Interviewer: A phenylalanine in a loop, flanked by helices and a strand, marks this site on the putative pterin-4-alpha-carbinolamine dehydratase.

The target sequence is: MAKLSQEQIELNLSKIFGWNLEGGAYIERNITFANFREALAFVNRVGEFAEDANHHPDIDIRYNKVKLRLTTHDENGLTGKDFALAQKINQLLVSRPKAI

The starting design, a 90-residue minibinder, is: GNYKISLEEYLKIVKKGIKALEKYAKIDPKAHAQNANLLLKYLVMNAEYFEDEKEKKELKKAIKEFARKILKKVPDDKELKKLAEEVLKQ

This is the structural model for those sequences.
């Protein structure tokens, strides 16, 4: 995929809640879990999506805090692959909602 | 549902969600309805983890504002409309 323009980045960011643009070249998501076990379980599920997409985030786990960072290294910037995976991760975050 | 989020982060996400609908809903209504659906579900799930009554009042106000914006900007998605209406009823 081709590197996205700033305008395209802004449009794509508007479609993926909770992700922030970092340094003009990365999108980042920070999530705090109830405990370490939940953080690891989430990271393992993200890992499955990354393998299926053949596109992998940087993952930082510090106890119950997970930082995900996406970029397309080959393009030195953001592409549609980054936003597609971010969207799937957002779907994972709401896959088992509690009753309203 | 096993996520923790601060009141500050919750309100920031809501504010950005409202601005996204204001700026971009007309350009791509389907994509923005999809994102708003996920966001509204996320906000409902995470509201459960607030125990302080002042904080609960602030987040209820914020999520209702988002629900009203949904009904105004992306009214055609039936599932999302139902969820937004349920949020407004508390």
């Amino acid at each position: 995929m081709a590197k996205l323009s700033q305008e395209q980045i802004e449009l794509n960011l508007s479609k993926i809640f909770g992700w922030n643009l970092e340094g003009g070249a990365y999108i980042e998501r920070n999530i705090t879990f109830a405990n370490f076990r939940e953080a690891l379980a989430f990271v393992n599920r993200v890992g499955e999506f990354a393998e299926d997409a053949n596109h992998h985030p940087d993952i930082d786990i510090r106890y119950n805090k997970v930082k995900l960072r996406l970029t397309t290294h080959d393009e030195n910037g953001l592409t549609g692959k980054d936003f597609a995976l971010a969207q799937k991760i957002n779907q994972l975050l709401v896959s088992r909602p509690k009753a309203i | 549902g096993n996520y923790k989020i601060s009141l500050e982060e919750y309100l920031k996400i809501v504010k950005k969600g409202i601005k996204a609908l204001e700026k971009y809903a007309k350009i791509d209504p389907k994509a923005h309805a999809q994102n708003a659906n996920l966001l509204l579900k996320y906000l409902v799930m995470n509201a459960e983890y607030f125990e302080d009554e002042k904080e609960k009042k602030e987040l209820k106000k914020a999520i209702k504002e988002f629900a009203r914006k949904i009904l105004k900007k992306v009214p055609d998605d039936k599932e999302l409309k139902k969820l937004a209406e349920e949020v407004l009823k508390q």

How do they meet?

Designer: The structures, and every verdict on whether binding rises, falls or holds, are computed rather than measured. That phenylalanine is the target's F17, covered by L38, L39 and Y42 of binder helix 2. Binder helices 1 and 2 also meet the target's S14 and K15, while the binder's N-terminal loop runs along target residues I31 to A34.

Interviewer: Each mutant is built on the best design so far, the incumbent, and compared with it. Assess whether D28->S + N35->V damages binding.

Designer: It does; predicted binding suffers badly. The binder's loop residue D28 forms a salt bridge with target K15, and N35 in helix 2 hydrogen-bonds to the backbone of target F17. Serine lacks the charge and valine's side chain cannot make that bond. Either loss could matter, but the mutant has no reliable placement to inspect.

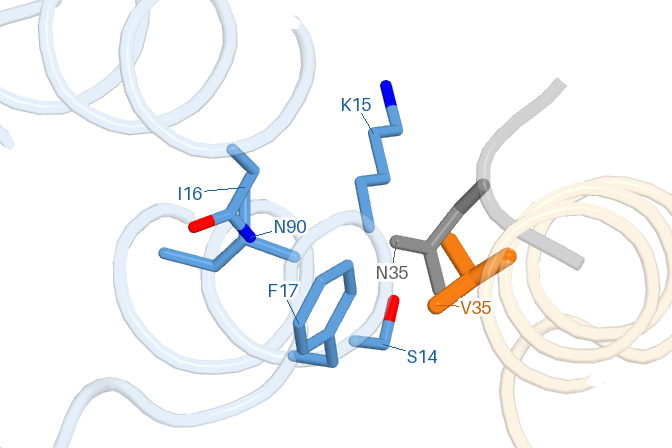
N35->V near target S14, K15, I16 and F17, with the old side chain gray, the new one orange and target residues blue. In every panel, a dashed line is a polar contact in that particular model; a bond that most other predictions lack is treated as absent in the text.

Interviewer: Can H32->S be regarded as beneficial?

Designer: No, it is predicted to be detrimental. H32, in binder helix 2, hydrogen-bonds to target S14 and rests against K15. Serine keeps neither contact, probably because it is too short. A new contact between binder I13 and target F17 does not make up the difference.

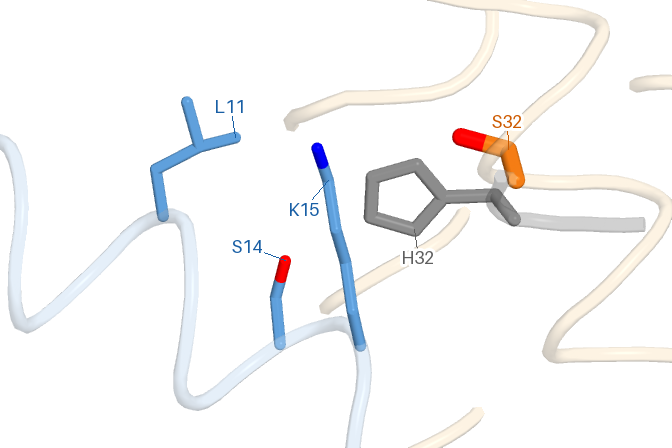
H32->S beside target L11, S14 and K15.

Interviewer: Claim: the Y3->L + I13->H mutant and the incumbent bind about equally. True or false?

Designer: False; the mutant is predicted to bind far worse. In the binder's N-terminal loop, Y3 lies against target I31, F33 and L93, whereas leucine only grazes F33. In helix 1, position 13 trades packing against target G18 for a hydrogen bond to R29. The binder shifts and loses its backbone bonds to target T32 and A34. Neither change can be blamed alone.

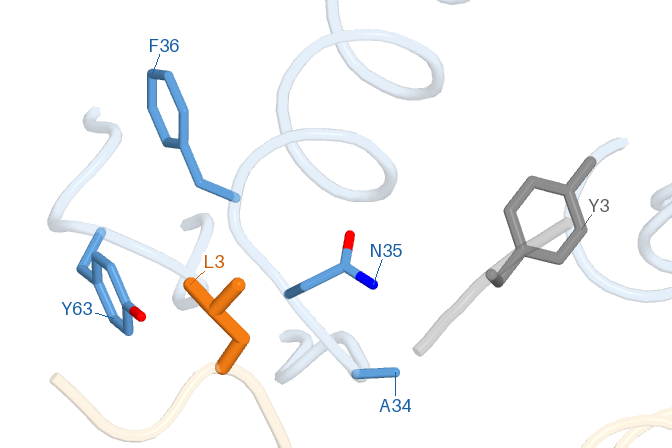
Y3->L, with the old binder laid onto the new pose, near target A34, N35, F36 and Y63.

Interviewer: Weaker or stronger: the binder with K16->A + L83->P?

Designer: Much weaker in the prediction, with no dependable docking. Alanine cannot make the hydrogen bond from K16, in binder helix 1, to target N20. The binder's L83 has no stable target contact, but proline there could disrupt helix 4, so the damage may lie in the interface, the fold or both.

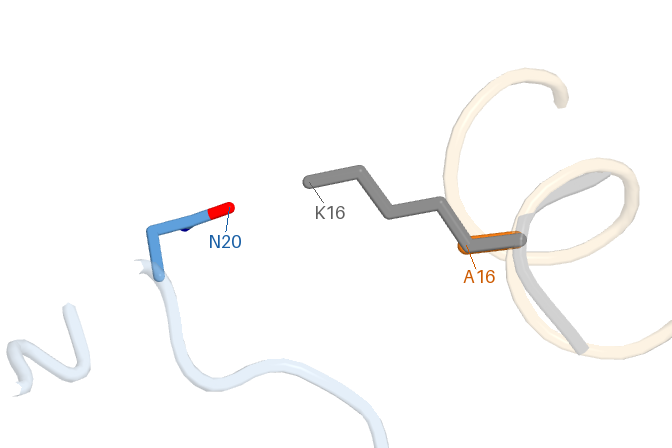
K16->A beside target N20, with the mutant laid onto the earlier pose.

Interviewer: Does Y42->I confer improved recognition of the target?

Designer: No, predicted recognition worsens sharply. Y42, in binder helix 2, touches target F17 and V94 and hydrogen-bonds to R29. Isoleucine still reaches that hydrophobic patch but has no hydroxyl. The binder shifts, and its N-terminal loop loses contacts with target F33, A34 and L93, suggesting that tyrosine's size and shape help seat the whole binder.

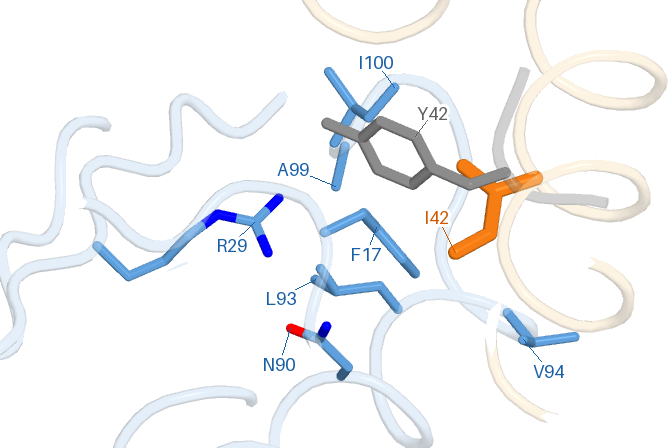
Y42->I among target F17, R29, L93 and V94.

Interviewer: How would Y3->N change the interaction?

Designer: It is expected to strengthen it, and this mutant becomes the incumbent. Asparagine keeps the loop's contacts with target I31 and F33 but gives up L93. Binder K4 gains packing against target A34, while binder N2 loses its backbone bond there. A small polar residue may let the loop settle better, though the contacts alone don't explain the gain.

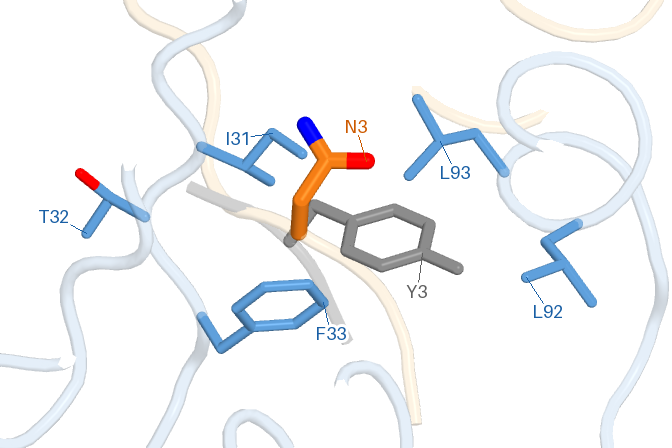
Y3->N beside target I31, T32, F33 and L93.

Interviewer: With N3 carried forward, assess whether G1->Y + D28->Y damages binding.

Designer: It doesn't; predicted binding is stable, and the incumbent stays. Where glycine has no lasting contact, the binder's Y1 nestles among target F33, A41, F42, L92 and P97, with backbone bonds to L93 and S95. Binder position 28 exchanges its salt bridge to target K15 for packing against L11. A gain and a loss may be cancelling.

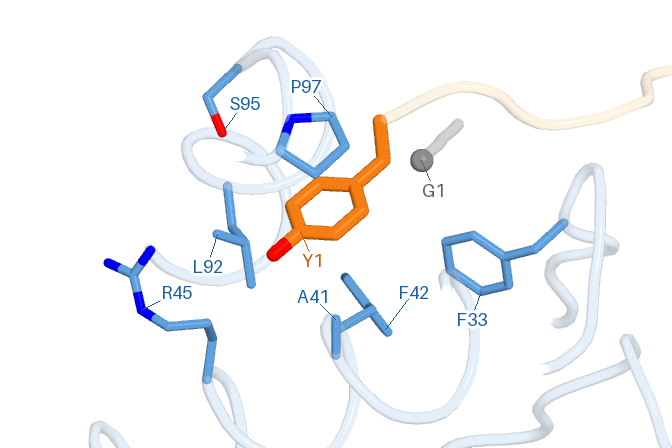
G1->Y, with the old binder laid onto the new pose, among target F33, A41, F42, L92 and P97.

Interviewer: Can H32->T be regarded as beneficial?

Designer: No, it is computed to be detrimental. Like serine, threonine at this helix 2 position loses hold of target S14 and K15, and binder D28 also stops packing against K15. A hydroxyl apparently cannot replace the reach and flat surface of histidine's ring.

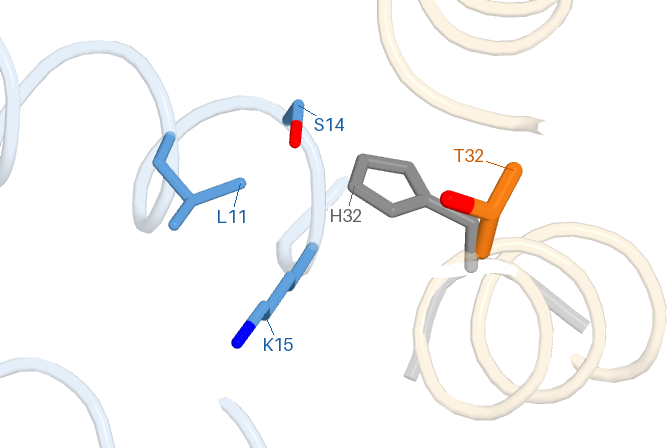
H32->T beside target L11, S14 and K15.

Interviewer: Claim: N35->Y + L38->Y binds about as well as the incumbent. True or false?

Designer: True, as predicted, so neither helix 2 change is kept. Binder position 35 gives up hydrogen bonds to the backbone of target S14 and F17 but lies along S14 through F17. Position 38 keeps target Q91 and adds V94, while the incumbent's salt bridge from E48 to target R96 disappears. Broader packing may offset the lost polar contacts.

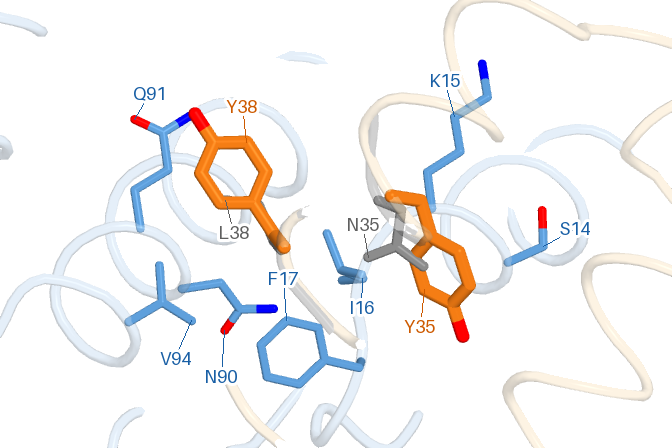
N35->Y + L38->Y with target S14 through F17, Q91 and V94.

Interviewer: Weaker or stronger: the binder with G1->Y + M45->I?

Designer: Far weaker, by prediction, and no trustworthy complex emerges. In the incumbent, G1 has no regular partner, while M45 in helix 2 leans on target V94 and R96. Tyrosine at position 1 is tolerated in the earlier pairing, which casts suspicion on isoleucine, but this pair cannot settle it.

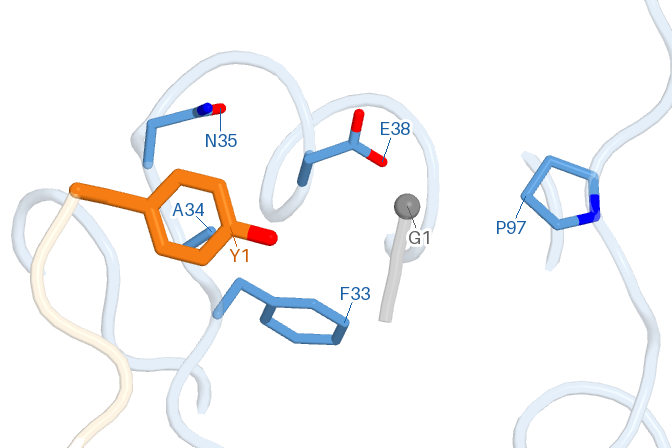
G1->Y near target F33, A34, E38 and P97, with the mutant laid onto the earlier pose.

Interviewer: Does M45->I alone improve recognition?

Designer: No, modelled recognition worsens greatly, again without a credible docking, so this change suffices to do the damage. Flexible, unbranched methionine may fit against target V94 and R96 in a way that isoleucine, branched close to the backbone, cannot.

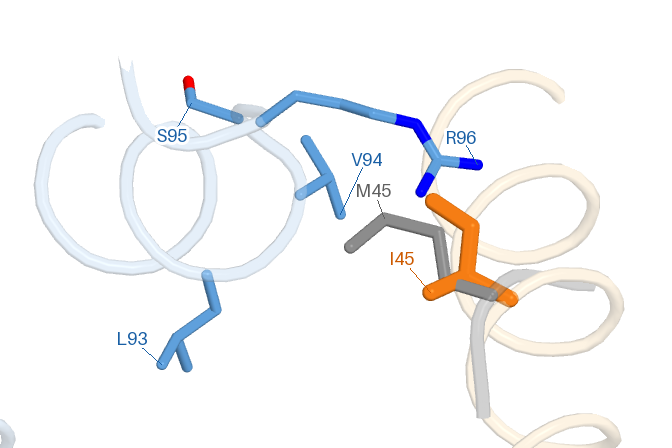
M45->I near target L93, V94, S95 and R96, with the mutant laid onto the earlier pose.

Interviewer: How would N2->G change the interaction?

Designer: The prediction is that it likely wouldn't, and the incumbent stays. The binder's loop residue N2 only brushes target F33, A34 and E38, so there seems little for glycine to lose. Elsewhere, target V94 gains contact with binder L38 and loses it with Y42, and binder E48 lets go of target R96.

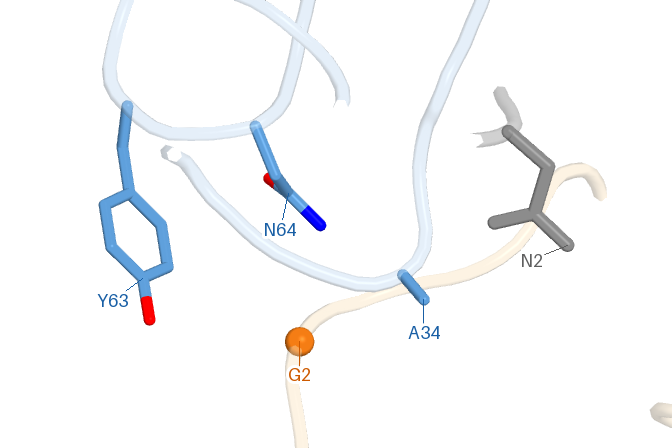
N2->G, with the old binder laid onto the new pose, near target A34, Y63 and N64.

Interviewer: Assess whether A31->Q + Y42->V damages binding.

Designer: It does; computed binding suffers severely, and the binder's placement becomes uncertain. In the incumbent's helix 2, A31 sits against target K15, and Y42 against target F17, L93 and V94. Losing the ring fits the result with isoleucine, although glutamine could also crowd the space beside K15.

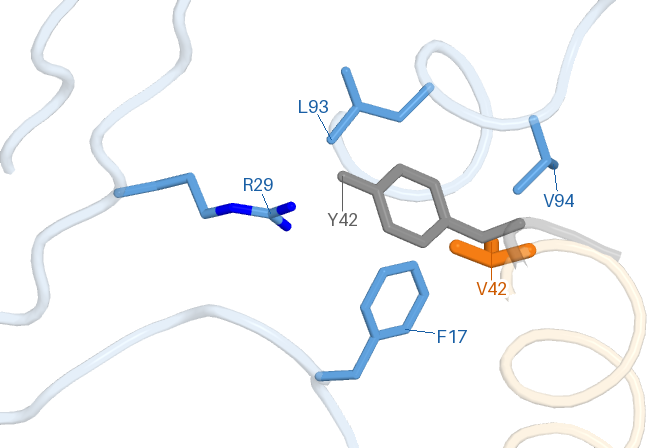
Y42->V near target F17, R29, L93 and V94, with the mutant laid onto the earlier pose.

Interviewer: Can Y24->I be regarded as beneficial?

Designer: No, it is predicted to be strongly detrimental. Y24, in binder helix 1, covers target L11 and S14. Isoleucine scarcely reaches L11, and the binder adopts a different pose. The broad ring probably steadies this end of the interface against the target's helix.

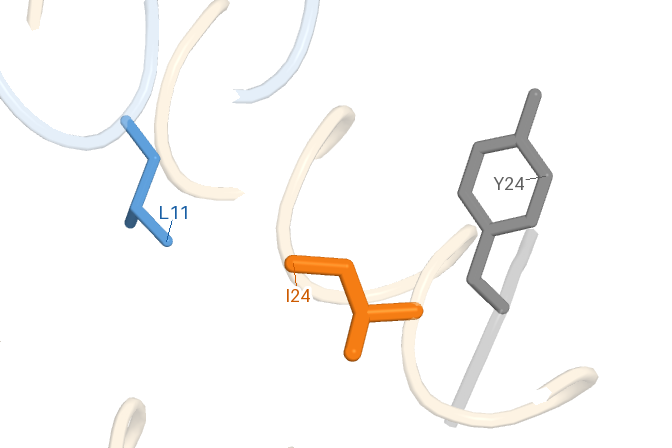
Y24->I beside target L11, with the old binder laid onto the new pose.

Interviewer: Claim: the L38->Q mutant and the incumbent bind about equally. True or false?

Designer: False; the mutant is expected to bind worse. This helix 2 position switches from target Q91 to F17 and V94, and binder K4 loses contact with target A34. A polar amide may suit those greasy neighbours less than leucine or a tyrosine ring does.

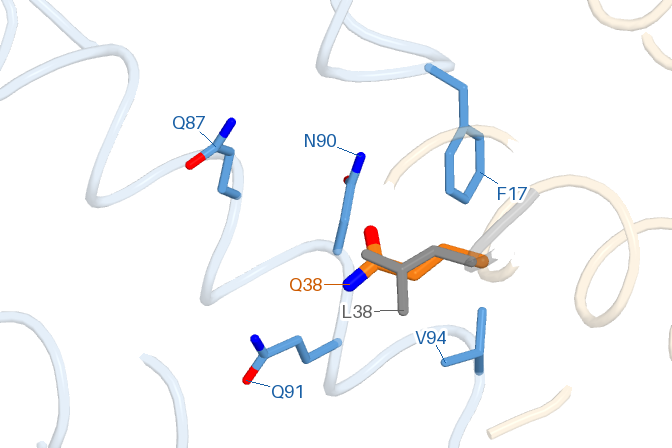
L38->Q among target F17, Q87, N90, Q91 and V94.

Interviewer: Weaker or stronger: the binder with G1->S + K4->Y?

Designer: Stronger in the prediction, and both changes enter the incumbent. Binder position 4 keeps its backbone bond to target T32 and its contacts with F33 and A34, and now packs against T32 too. The binder's S1 just grazes target P97. Elsewhere, binder L38 gains target F17, and E48 loses its salt bridge to target R96. A ring lying along the strand is a plausible benefit, but neither change is tested alone.

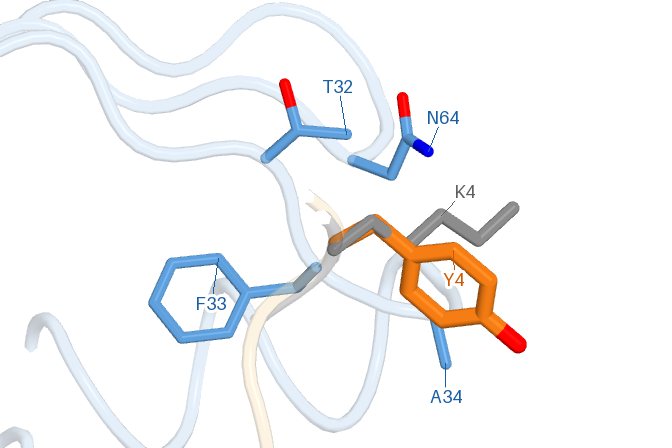
K4->Y beside target T32, F33, A34 and N64.

Interviewer: Does I27->L + E51->K confer improved recognition?

Designer: No; predicted recognition is essentially unaffected, and neither is kept. Binder position 27 in helix 1 and position 51 in a loop make no persistent target contact before or after, which may be why even a charge reversal is tolerated. Binder I13 loses its contact with target G18 at no evident cost.

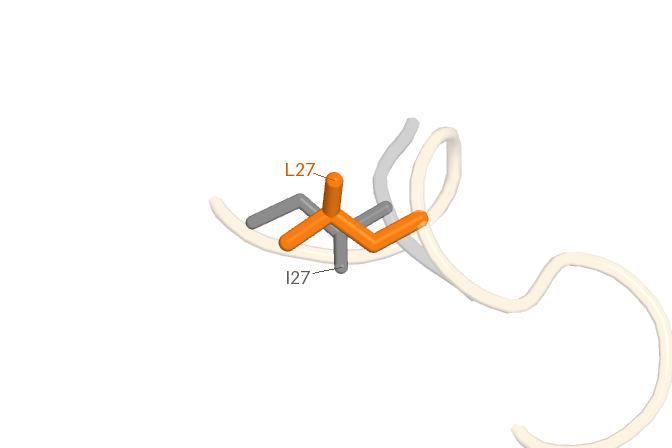
I27->L in the paired mutant, with no target residue close enough to draw.

Interviewer: How would I27->L alone change the interaction?

Designer: As modelled, it likely wouldn't, so the incumbent stands. One hydrophobic side chain replaces another of the same size, and neither engages the target.

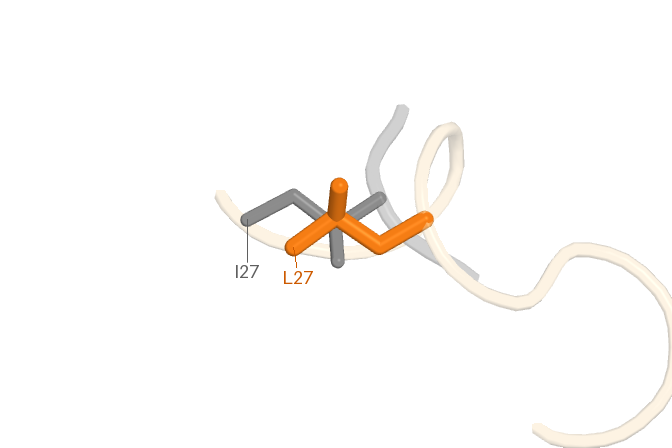
I27->L alone, with no target residue close enough to draw.

Interviewer: Assess whether D28->L damages binding.

Designer: It does; predicted binding suffers. The binder's loop loses its packing and salt bridge with target K15 and touches L11 instead, while binder K41 loses target V94. Tyrosine makes a similar trade without a net penalty, but alongside G1->Y, which may compensate. The negative charge therefore seems useful here.

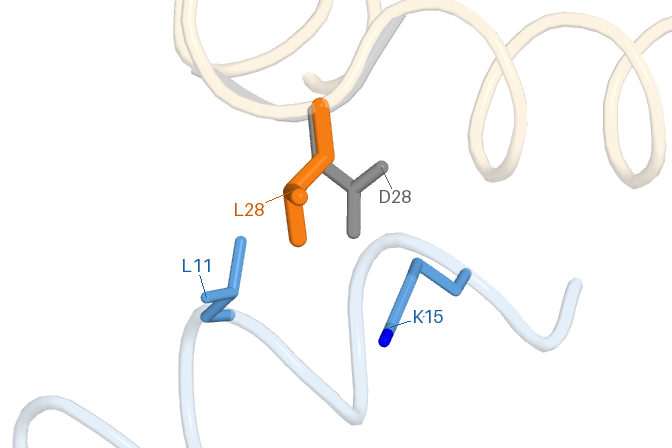
D28->L beside target L11 and K15.

Interviewer: Which design is best overall?

Designer: The one carrying G1->S + Y3->N + K4->Y. It is predicted to bind better than the starting design, with a confidently modelled interface.

Its sequence is: SNNYISLEEYLKIVKKGIKALEKYAKIDPKAHAQNANLLLKYLVMNAEYFEDEKEKKELKKAIKEFARKILKKVPDDKELKKLAEEVLKQ

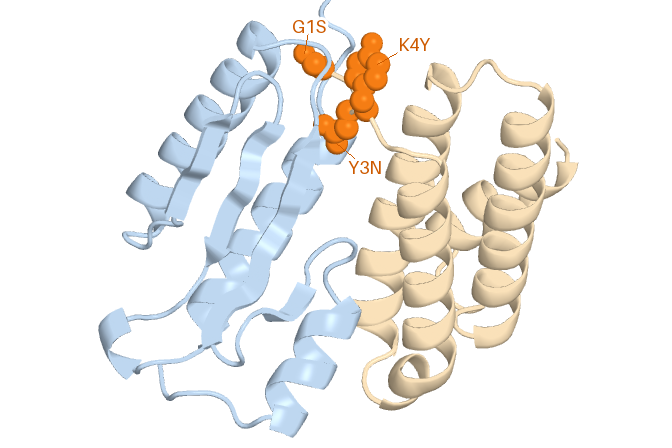
The whole final complex, with the target pale blue, the binder pale orange and side chains that differ from the start as orange spheres.

Interviewer: What does this target want from a binder?

Designer: Around target L11, S14 and K15, the predictions favor a broad ring at binder position 24, an acid at 28 and histidine at 32. Around target F17 and V94, they favor tyrosine at binder position 42, which can also reach target R29, and a largely hydrophobic residue at 38. Methionine is preferred to isoleucine at 45, although it has no steady contact in the final complex. The binder's K16 and N35 supply hydrogen bonds, but their separate worth is untested.

Along target I31 to A34, the predictions favor a loop that keeps its backbone bond to T32, with asparagine at binder position 3, and tyrosine at 4 together with serine at 1. Binder positions 2, 27 and 51 tolerate the changes tried. The predictions argue against short hydroxyl side chains at 32, glutamine at 38, leucine in place of the acid at 28, and above all beta-branched replacements at 24, 42 and 45.